# Designing an antibody against a DUF465 protein

A lone tryptophan marks the helical site on this target, a DUF465 domain-containing protein from Alphaproteobacteria. Charged and polar side chains lie nearby, along with a patch of valines. The binder is an antibody Fv, numbered sequentially along each chain. None of these binders was made or tested, so all structures and outcomes are predictions.

Target: MGLNGIVERLDKYQKRVASGRAEKIKPHHIQKAIEKLTAKEVELVAELAGVTKPSKRLRFEEKISMIQKQVERAKWLAQQI

Starting design: VH: EVQLQESGPSLVKPSQTLSLTCSVTGDSITSNSWSWIRKFPGNKLEYMGYILDIGLPFYHPSLKSRISITRDTSKNQYYLQLNSVTTEDTATYYCASSTGKVWGAGTTVTVSS VL: DIVLTQSPATLSVTPGDSVSLSCRASQSVSLPLHWYQQKSHESPRLLIKYASILVSGIPSRFSGSGSGTDFTLSINSVETEDFGMYFCQQTYGLPYTFGGGTKLEIK

Computed backbone of the complex, before any changes:
Amino acid sequence: MGLNGIVERLDKYQKRVASGRAEKIKPHHIQKAIEKLTAKEVELVAELAGVTKPSKRLRFEEKISMIQKQVERAKWLAQQI
Amino acid sequence: EVQLQESGPSLVKPSQTLSLTCSVTGDSITSNSWSWIRKFPGNKLEYMGYILDIGLPFYHPSLKSRISITRDTSKNQYYLQLNSVTTEDTATYYCASSTGKVWGAGTTVTVSS
Amino acid sequence: DIVLTQSPATLSVTPGDSVSLSCRASQSVSLPLHWYQQKSHESPRLLIKYASILVSGIPSRFSGSGSGTDFTLSINSVETEDFGMYFCQQTYGLPYTFGGGTKLEIK
């Protein structure tokens, strides 16, 4: 499952929590999402260390920021179930 | 040039509710996640929780039964409520961006009868 | 909870000395390990993110290294404005935790 697929799954889970249907969300699906997102974040942070061109650095930083937000949302979801 | 400022009482009695406000300027509170952190006497820091850019809060498990983090987007403020305080809640309270890049100046709250 | 143990608790130095501060995690935290400085009567200031990335505006005499369980903050040629408290923080596992701090003081 790619990054976009993880984001779509988290979107679905958030809607379930908002509608009171959180009991259908399995904890291991959220934990797997956290692990995959964290691994991607760490990978991009390591790659950023070698990036010197300002426009490329900005694009990396934006992607890292988006992944960080998804990790925080996944952790929030884990607390709801 | 994002700036954060805590406000609220400096003295709260045991068993009461501690309520703090963080006022955010230079950015919309809907653009980031925002945190509450406290520093106890003796220099011990505790991460209390955050509120997501979409307004949903996360809490430290040890505080979950008595903490609330909320926001008012029209005022560009977010809030901490901590119920049933004891002297062990005496600390300096900080609001911060969840990345840790911007912090408020901190507000010292003493819980004493 | 992931415990971060900082050592030494206090480090007394003369300006111009080079120093290393240790942060050891009770279990692996990979790279989401951050370093803060807090001077008297100030709020914390982020110095290093993700173990080794220097934050914009922080002097290049600060550097970070490590991964997993053992992390180091280094200050090359300490300046008088560097005295204060230093904390590590992990954001790998819930709940997020801070180390107990290292006080850097003038000898």

In the starting model, CDR-H2 lies along target K69, E72, R73, W76 and Q79. CDR-L3 meets target K75 and T38, while the other light-chain loops cover target E41, V42, V45 and Q68. Each variant is built from and compared with the incumbent, the best design so far.

## Variant 1

Problem: What do heavy-chain L56→Y + light-chain I53→Y do, in CDR-H2 and CDR-L2?

Solution: The prediction is about level, and the incumbent stays. Heavy-chain Y56 touches target Q14 and W76, as leucine does. Light-chain Y53 keeps target V45 and adds A46, and heavy-chain T99 reaches target Q68. The rings fit, but the extra contact brings no clear benefit.

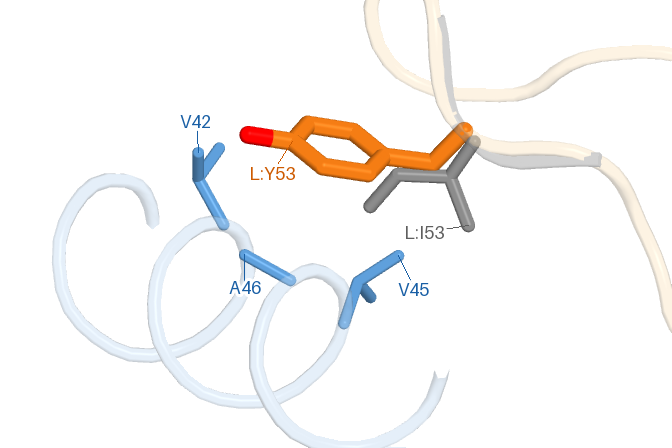
Light-chain I53→Y near target V42, V45 and A46, with the old binder overlaid on the new pose: old side chain gray, new orange, target blue. Here and below, any dashes link polar atoms that lie close in one sampled model; the text follows the consensus of the predictions, so the two can differ.

## Variant 2

Problem: How does heavy-chain Y59→H + light-chain S30→M fare, in CDR-H2 and CDR-L1?

Solution: It ties in the prediction and is set aside. Heavy-chain position 59 loses its backbone hydrogen bond to target Q79. Light-chain M30 only grazes target T38 and V42, much as serine grazes V42. Both positions seem peripheral.

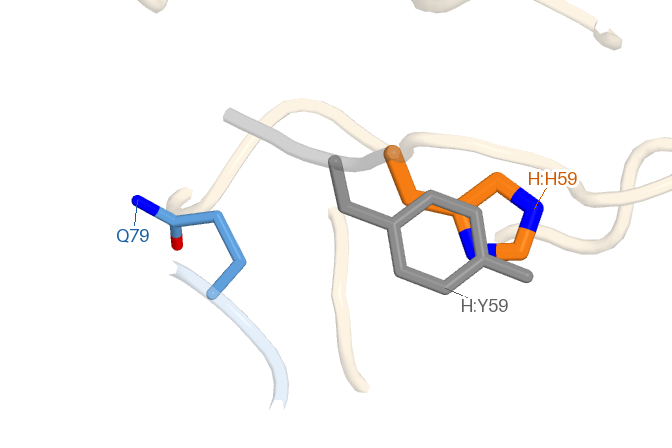
Heavy-chain Y59→H beside target Q79.

## Variant 3

Problem: What follows from light-chain L94→I in CDR-L3?

Solution: It comes out ahead in the prediction and becomes the incumbent. Both isomers rest against target K75, whose long hydrocarbon stem suits a nonpolar neighbor. Heavy-chain F58 now touches K75 too. Branching closer to the backbone may improve the fit around this lysine.

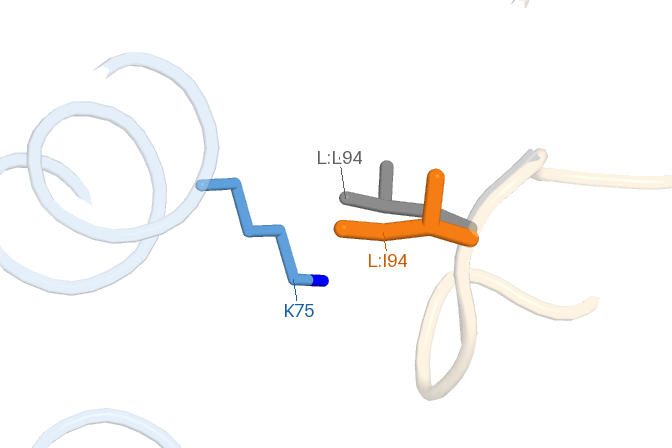
Light-chain L94→I beside target K75.

## Variant 4

Problem: What is the effect of light-chain Y92→K in CDR-L3?

Solution: The variant falls behind in the prediction and is dropped. Lysine keeps the backbone hydrogen bond to target K75 but loses the ring's contact with target T38. Heavy-chain F58 gains target W76, evidently without compensating. A flexible, charged side chain probably covers T38 poorly.

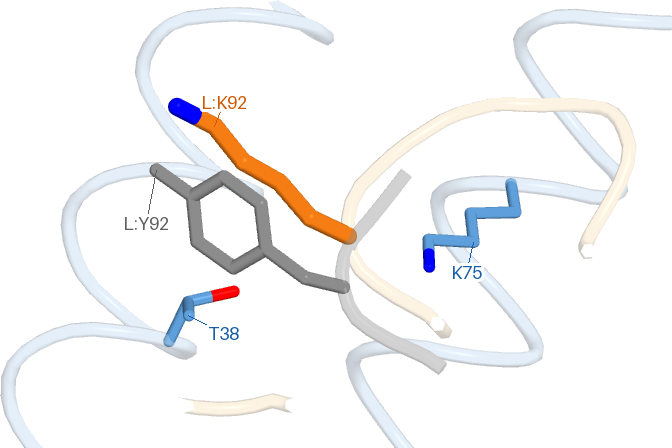
Light-chain Y92→K with target T38 and K75.

## Variant 5

Problem: How does light-chain S30→F in CDR-L1 compare?

Solution: The prediction hardly moves, so serine stays. Phenylalanine leans on target T38, whereas serine only brushes target V42. As with methionine earlier, added nonpolar bulk here seems tolerated but unrewarded.

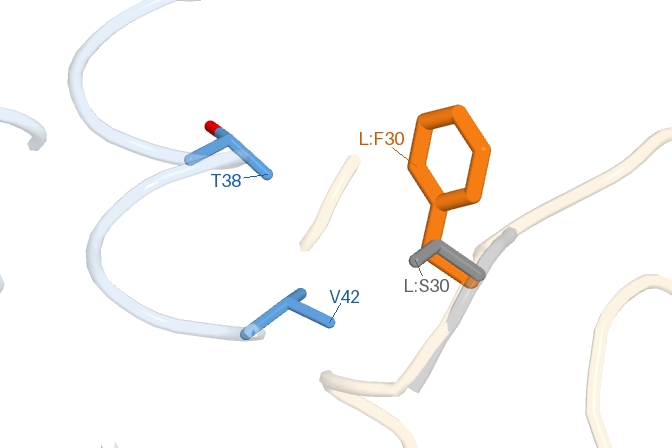
Light-chain S30→F with target T38 and V42.

## Variant 6

Problem: What happens with light-chain Y92→F + Y96→E, both in CDR-L3?

Solution: The pair draws level in the prediction and is not kept. Light-chain F92 still covers target T38 but lacks the backbone hydrogen bond to target K75. Light-chain E96 replaces aromatic contact with K75 by a salt bridge. Gains and losses may cancel, particularly since burying a charge means shedding water.

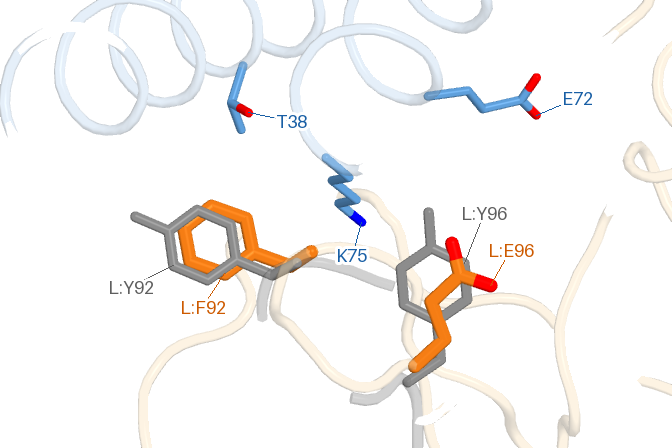
Light-chain Y92→F + Y96→E with target T38, E72 and K75.

## Variant 7

Problem: What comes of heavy-chain L52→N in CDR-H2 + light-chain S30→G + Y96→F?

Solution: This variant lands far behind in the prediction and is discarded. The model cannot place it reliably, so its contacts are unknown. In the incumbent, heavy-chain L52 lies against target E72 and R73, and light-chain Y96 against target K75. Polar asparagine might suit those side-chain stems poorly, but no substitution can be singled out.

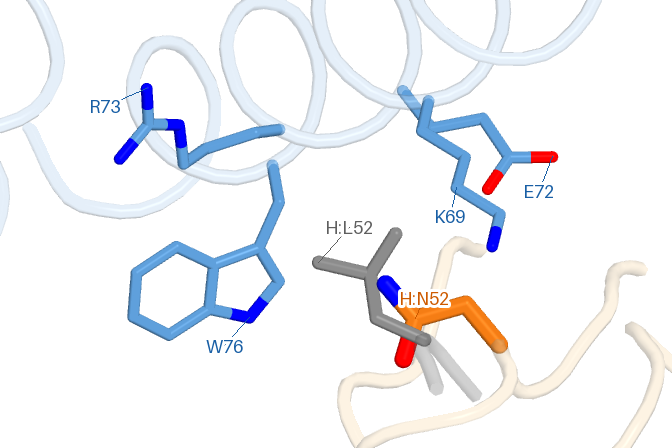
Heavy-chain L52→N with target K69, E72, R73 and W76.

## Variant 8

Problem: Where does heavy-chain F58→L in CDR-H2 + light-chain P95→T in CDR-L3 lead?

Solution: It comes out far ahead in the prediction, and both substitutions are carried forward. Heavy-chain L58 keeps target K75 and Q79 and adds W76. Light-chain T95 skims target Q79, and light-chain G93 gains a backbone hydrogen bond to K75.

Meanwhile, heavy-chain Y50 loses its hydrogen bond to the target E72 backbone, and heavy-chain L56 and K64 lose packing with target Q14 and Q79, respectively. A smaller side chain and a proline-free stretch may let the loops settle around K75, though the credit cannot be divided.

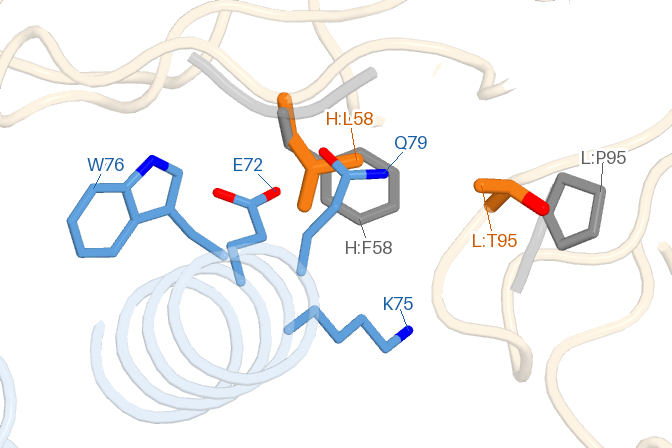
Heavy-chain F58→L + light-chain P95→T with target E72, K75, W76 and Q79.

## Variant 9

Problem: What does heavy-chain L58→R do in CDR-H2?

Solution: Arginine comes out behind in the prediction, so leucine remains. Both touch target K75, W76 and Q79, and heavy-chain Y50 and L56 even regain their lost contacts. Contacts therefore do not explain the result. A positive charge beside K75 is a plausible cost.

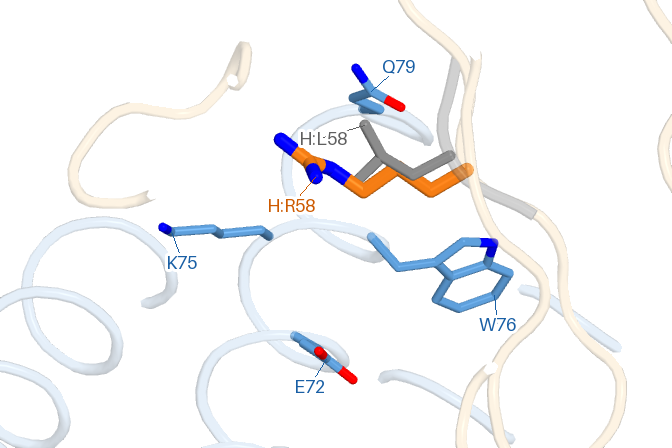
Heavy-chain L58→R with target E72, K75, W76 and Q79.

## Variant 10

Problem: How does light-chain Y50→R in CDR-L2 fare?

Solution: The prediction puts it far behind, and tyrosine is retained. Tyrosine hydrogen-bonds to target E41 and Q68 while lying against E41 and V45. Arginine forms a salt bridge with E41 but gives up Q68 and V45. An ion pair apparently cannot replace this combination of ring and hydroxyl.

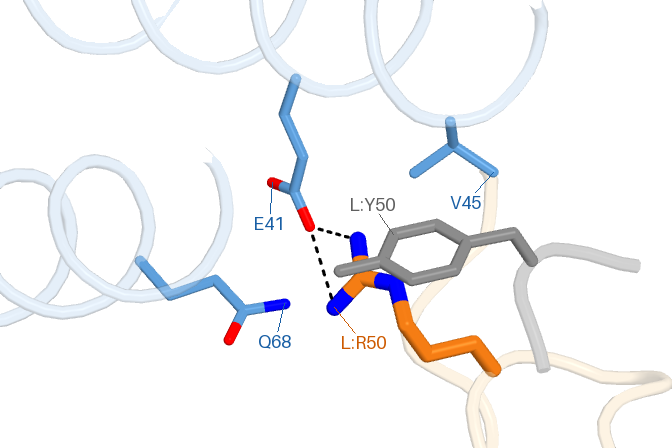
Light-chain Y50→R with target E41, V45 and Q68.

## Variant 11

Problem: What results from light-chain T91→S + Y92→K + I94→L, all in CDR-L3?

Solution: The variant trails in the prediction and is dropped. Light-chain S91 keeps the backbone hydrogen bond to target K75, and L94 still touches target K75 and A78. Light-chain K92 loses target T38 and its hydrogen bond to K75. Light-chain Y50 gains target V42 but loses its bond to Q68. The outcome agrees with the earlier single substitutions at 92 and 94.

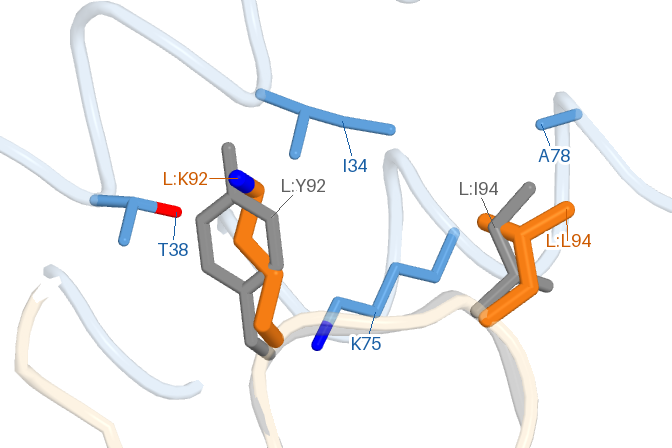
Light-chain I94→L + Y92→K with target I34, T38, K75 and A78.

## Variant 12

Problem: How does heavy-chain D53→N + L56→I in CDR-H2 + light-chain Y50→W compare?

Solution: It finishes far behind in the prediction, leaving the incumbent in place. Neutral heavy-chain N53 loses the salt bridge to target K69. Heavy-chain I56 still meets target W76, but heavy-chain P57 loses its backbone hydrogen bond there. Light-chain W50 covers target E41 and V45 without tyrosine's hydrogen bonds. Any of these polar losses could contribute.

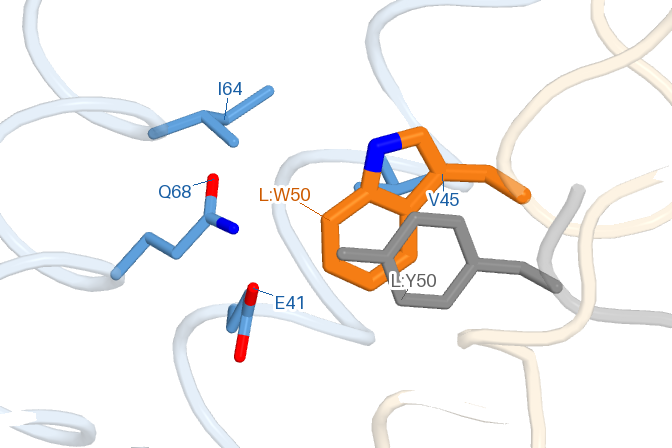
Light-chain Y50→W with target E41, V45, I64 and Q68.

## Variant 13

Problem: What about heavy-chain S33→Y in CDR-H1 + light-chain Y50→H + G93→Q?

Solution: The prediction leaves it far behind, and nothing is kept. Heavy-chain Y33 trades serine's hydrogen bond to target E72 for packing against K69 and E72 and a bond to the K69 backbone. Heavy-chain D53 loses its salt bridge to K69, perhaps displaced by the ring. Light-chain H50 keeps target V45 and Q68 but loses E41, while Q93 preserves the backbone bond to target K75. New contacts from heavy-chain L52 to target W76 and light-chain Y96 to E72 seem insufficient compensation.

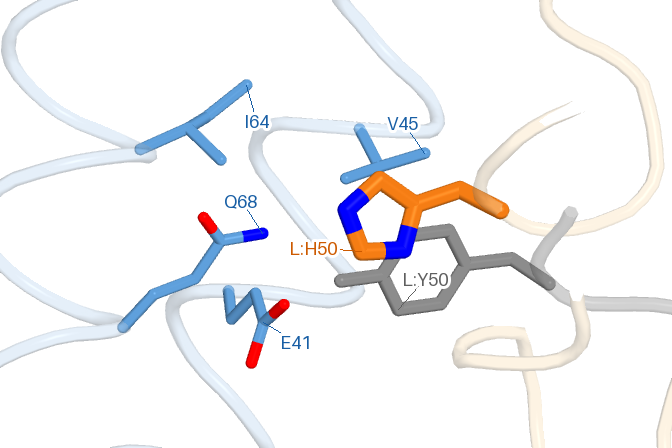
Light-chain Y50→H with target E41, V45, I64 and Q68.

## Variant 14

Problem: What follows from heavy-chain L58→I + light-chain Y50→E + T91→V?

Solution: It falls far behind in the prediction and is discarded. No trustworthy pose emerges, so explanations are tentative. Glutamate removes the ring that covers target V45 and could repel target E41. The other substitutions, at positions that meet target K75, cannot be judged separately.

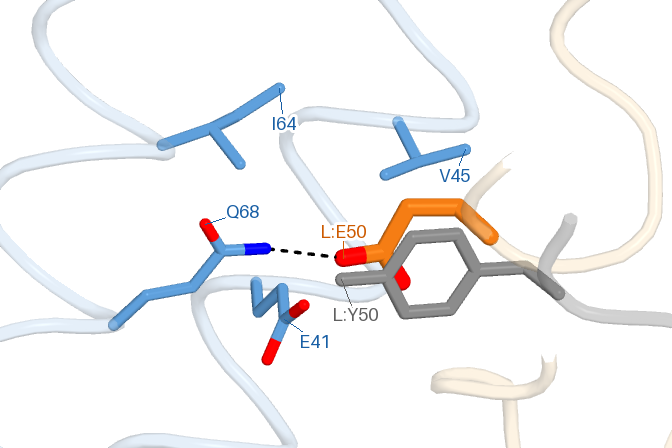
Light-chain Y50→E with target E41, V45, I64 and Q68.

## Variant 15

Problem: What do heavy-chain L58→V + light-chain L31→I + P32→T do, in CDR-H2 and CDR-L1?

Solution: Together they come out ahead in the prediction, making a new incumbent. Light-chain I31 spans target V42 and V45, whereas leucine reaches only V42. Light-chain T32 gives up proline's contact with V42. Heavy-chain V58 keeps only target W76, and heavy-chain P57 loses its backbone bond to that residue. A better nonpolar fit on the valines may help, but the contacts do not settle the cause.

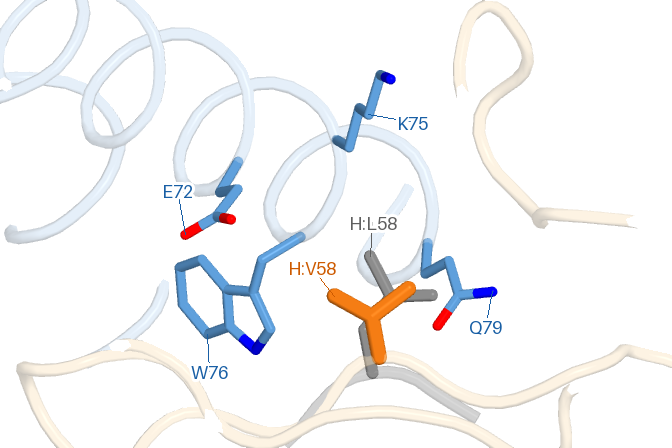
Heavy-chain L58→V with target E72, K75, W76 and Q79.

## The resulting design

Variant 15 is the best overall, far ahead of the start in the prediction, with a confidently modelled interface. It carries heavy-chain F58→V + light-chain L31→I + P32→T + L94→I + P95→T.

Final design: VH: EVQLQESGPSLVKPSQTLSLTCSVTGDSITSNSWSWIRKFPGNKLEYMGYILDIGLPVYHPSLKSRISITRDTSKNQYYLQLNSVTTEDTATYYCASSTGKVWGAGTTVTVSS VL: DIVLTQSPATLSVTPGDSVSLSCRASQSVSITLHWYQQKSHESPRLLIKYASILVSGIPSRFSGSGSGTDFTLSINSVETEDFGMYFCQQTYGITYTFGGGTKLEIK

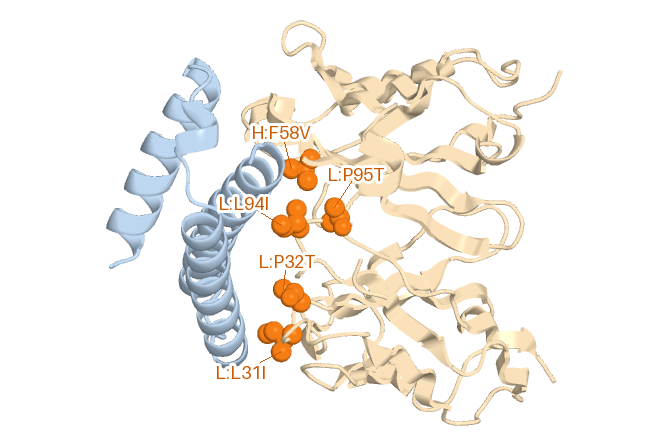
The whole final complex, target pale blue and binder pale orange, with side chains that differ from the start as orange spheres.

## What this target wants

The predictions favor tyrosine at light-chain 50, with its ring against target V45 and its hydroxyl serving E41 and Q68. Every variant replacing it falls far behind, although only arginine is tried alone.

Around target K75, they favor backbone hydrogen bonds from light-chain 91–93, an aromatic ring at 92 covering target T38, and isoleucine at 94. Compact nonpolar side chains appear to suit heavy-chain 58 beside target W76 and light-chain 31 on the valines, though that evidence comes from combined substitutions.

The leading model also keeps heavy-chain D53 paired with target K69, S33 bonded to E72, L52 against E72 and R73, and L56 against W76. The predictions discourage positive charges at heavy-chain 58 and light-chain 50 and 92, and show no clear reward for added bulk at light-chain 30 or 53.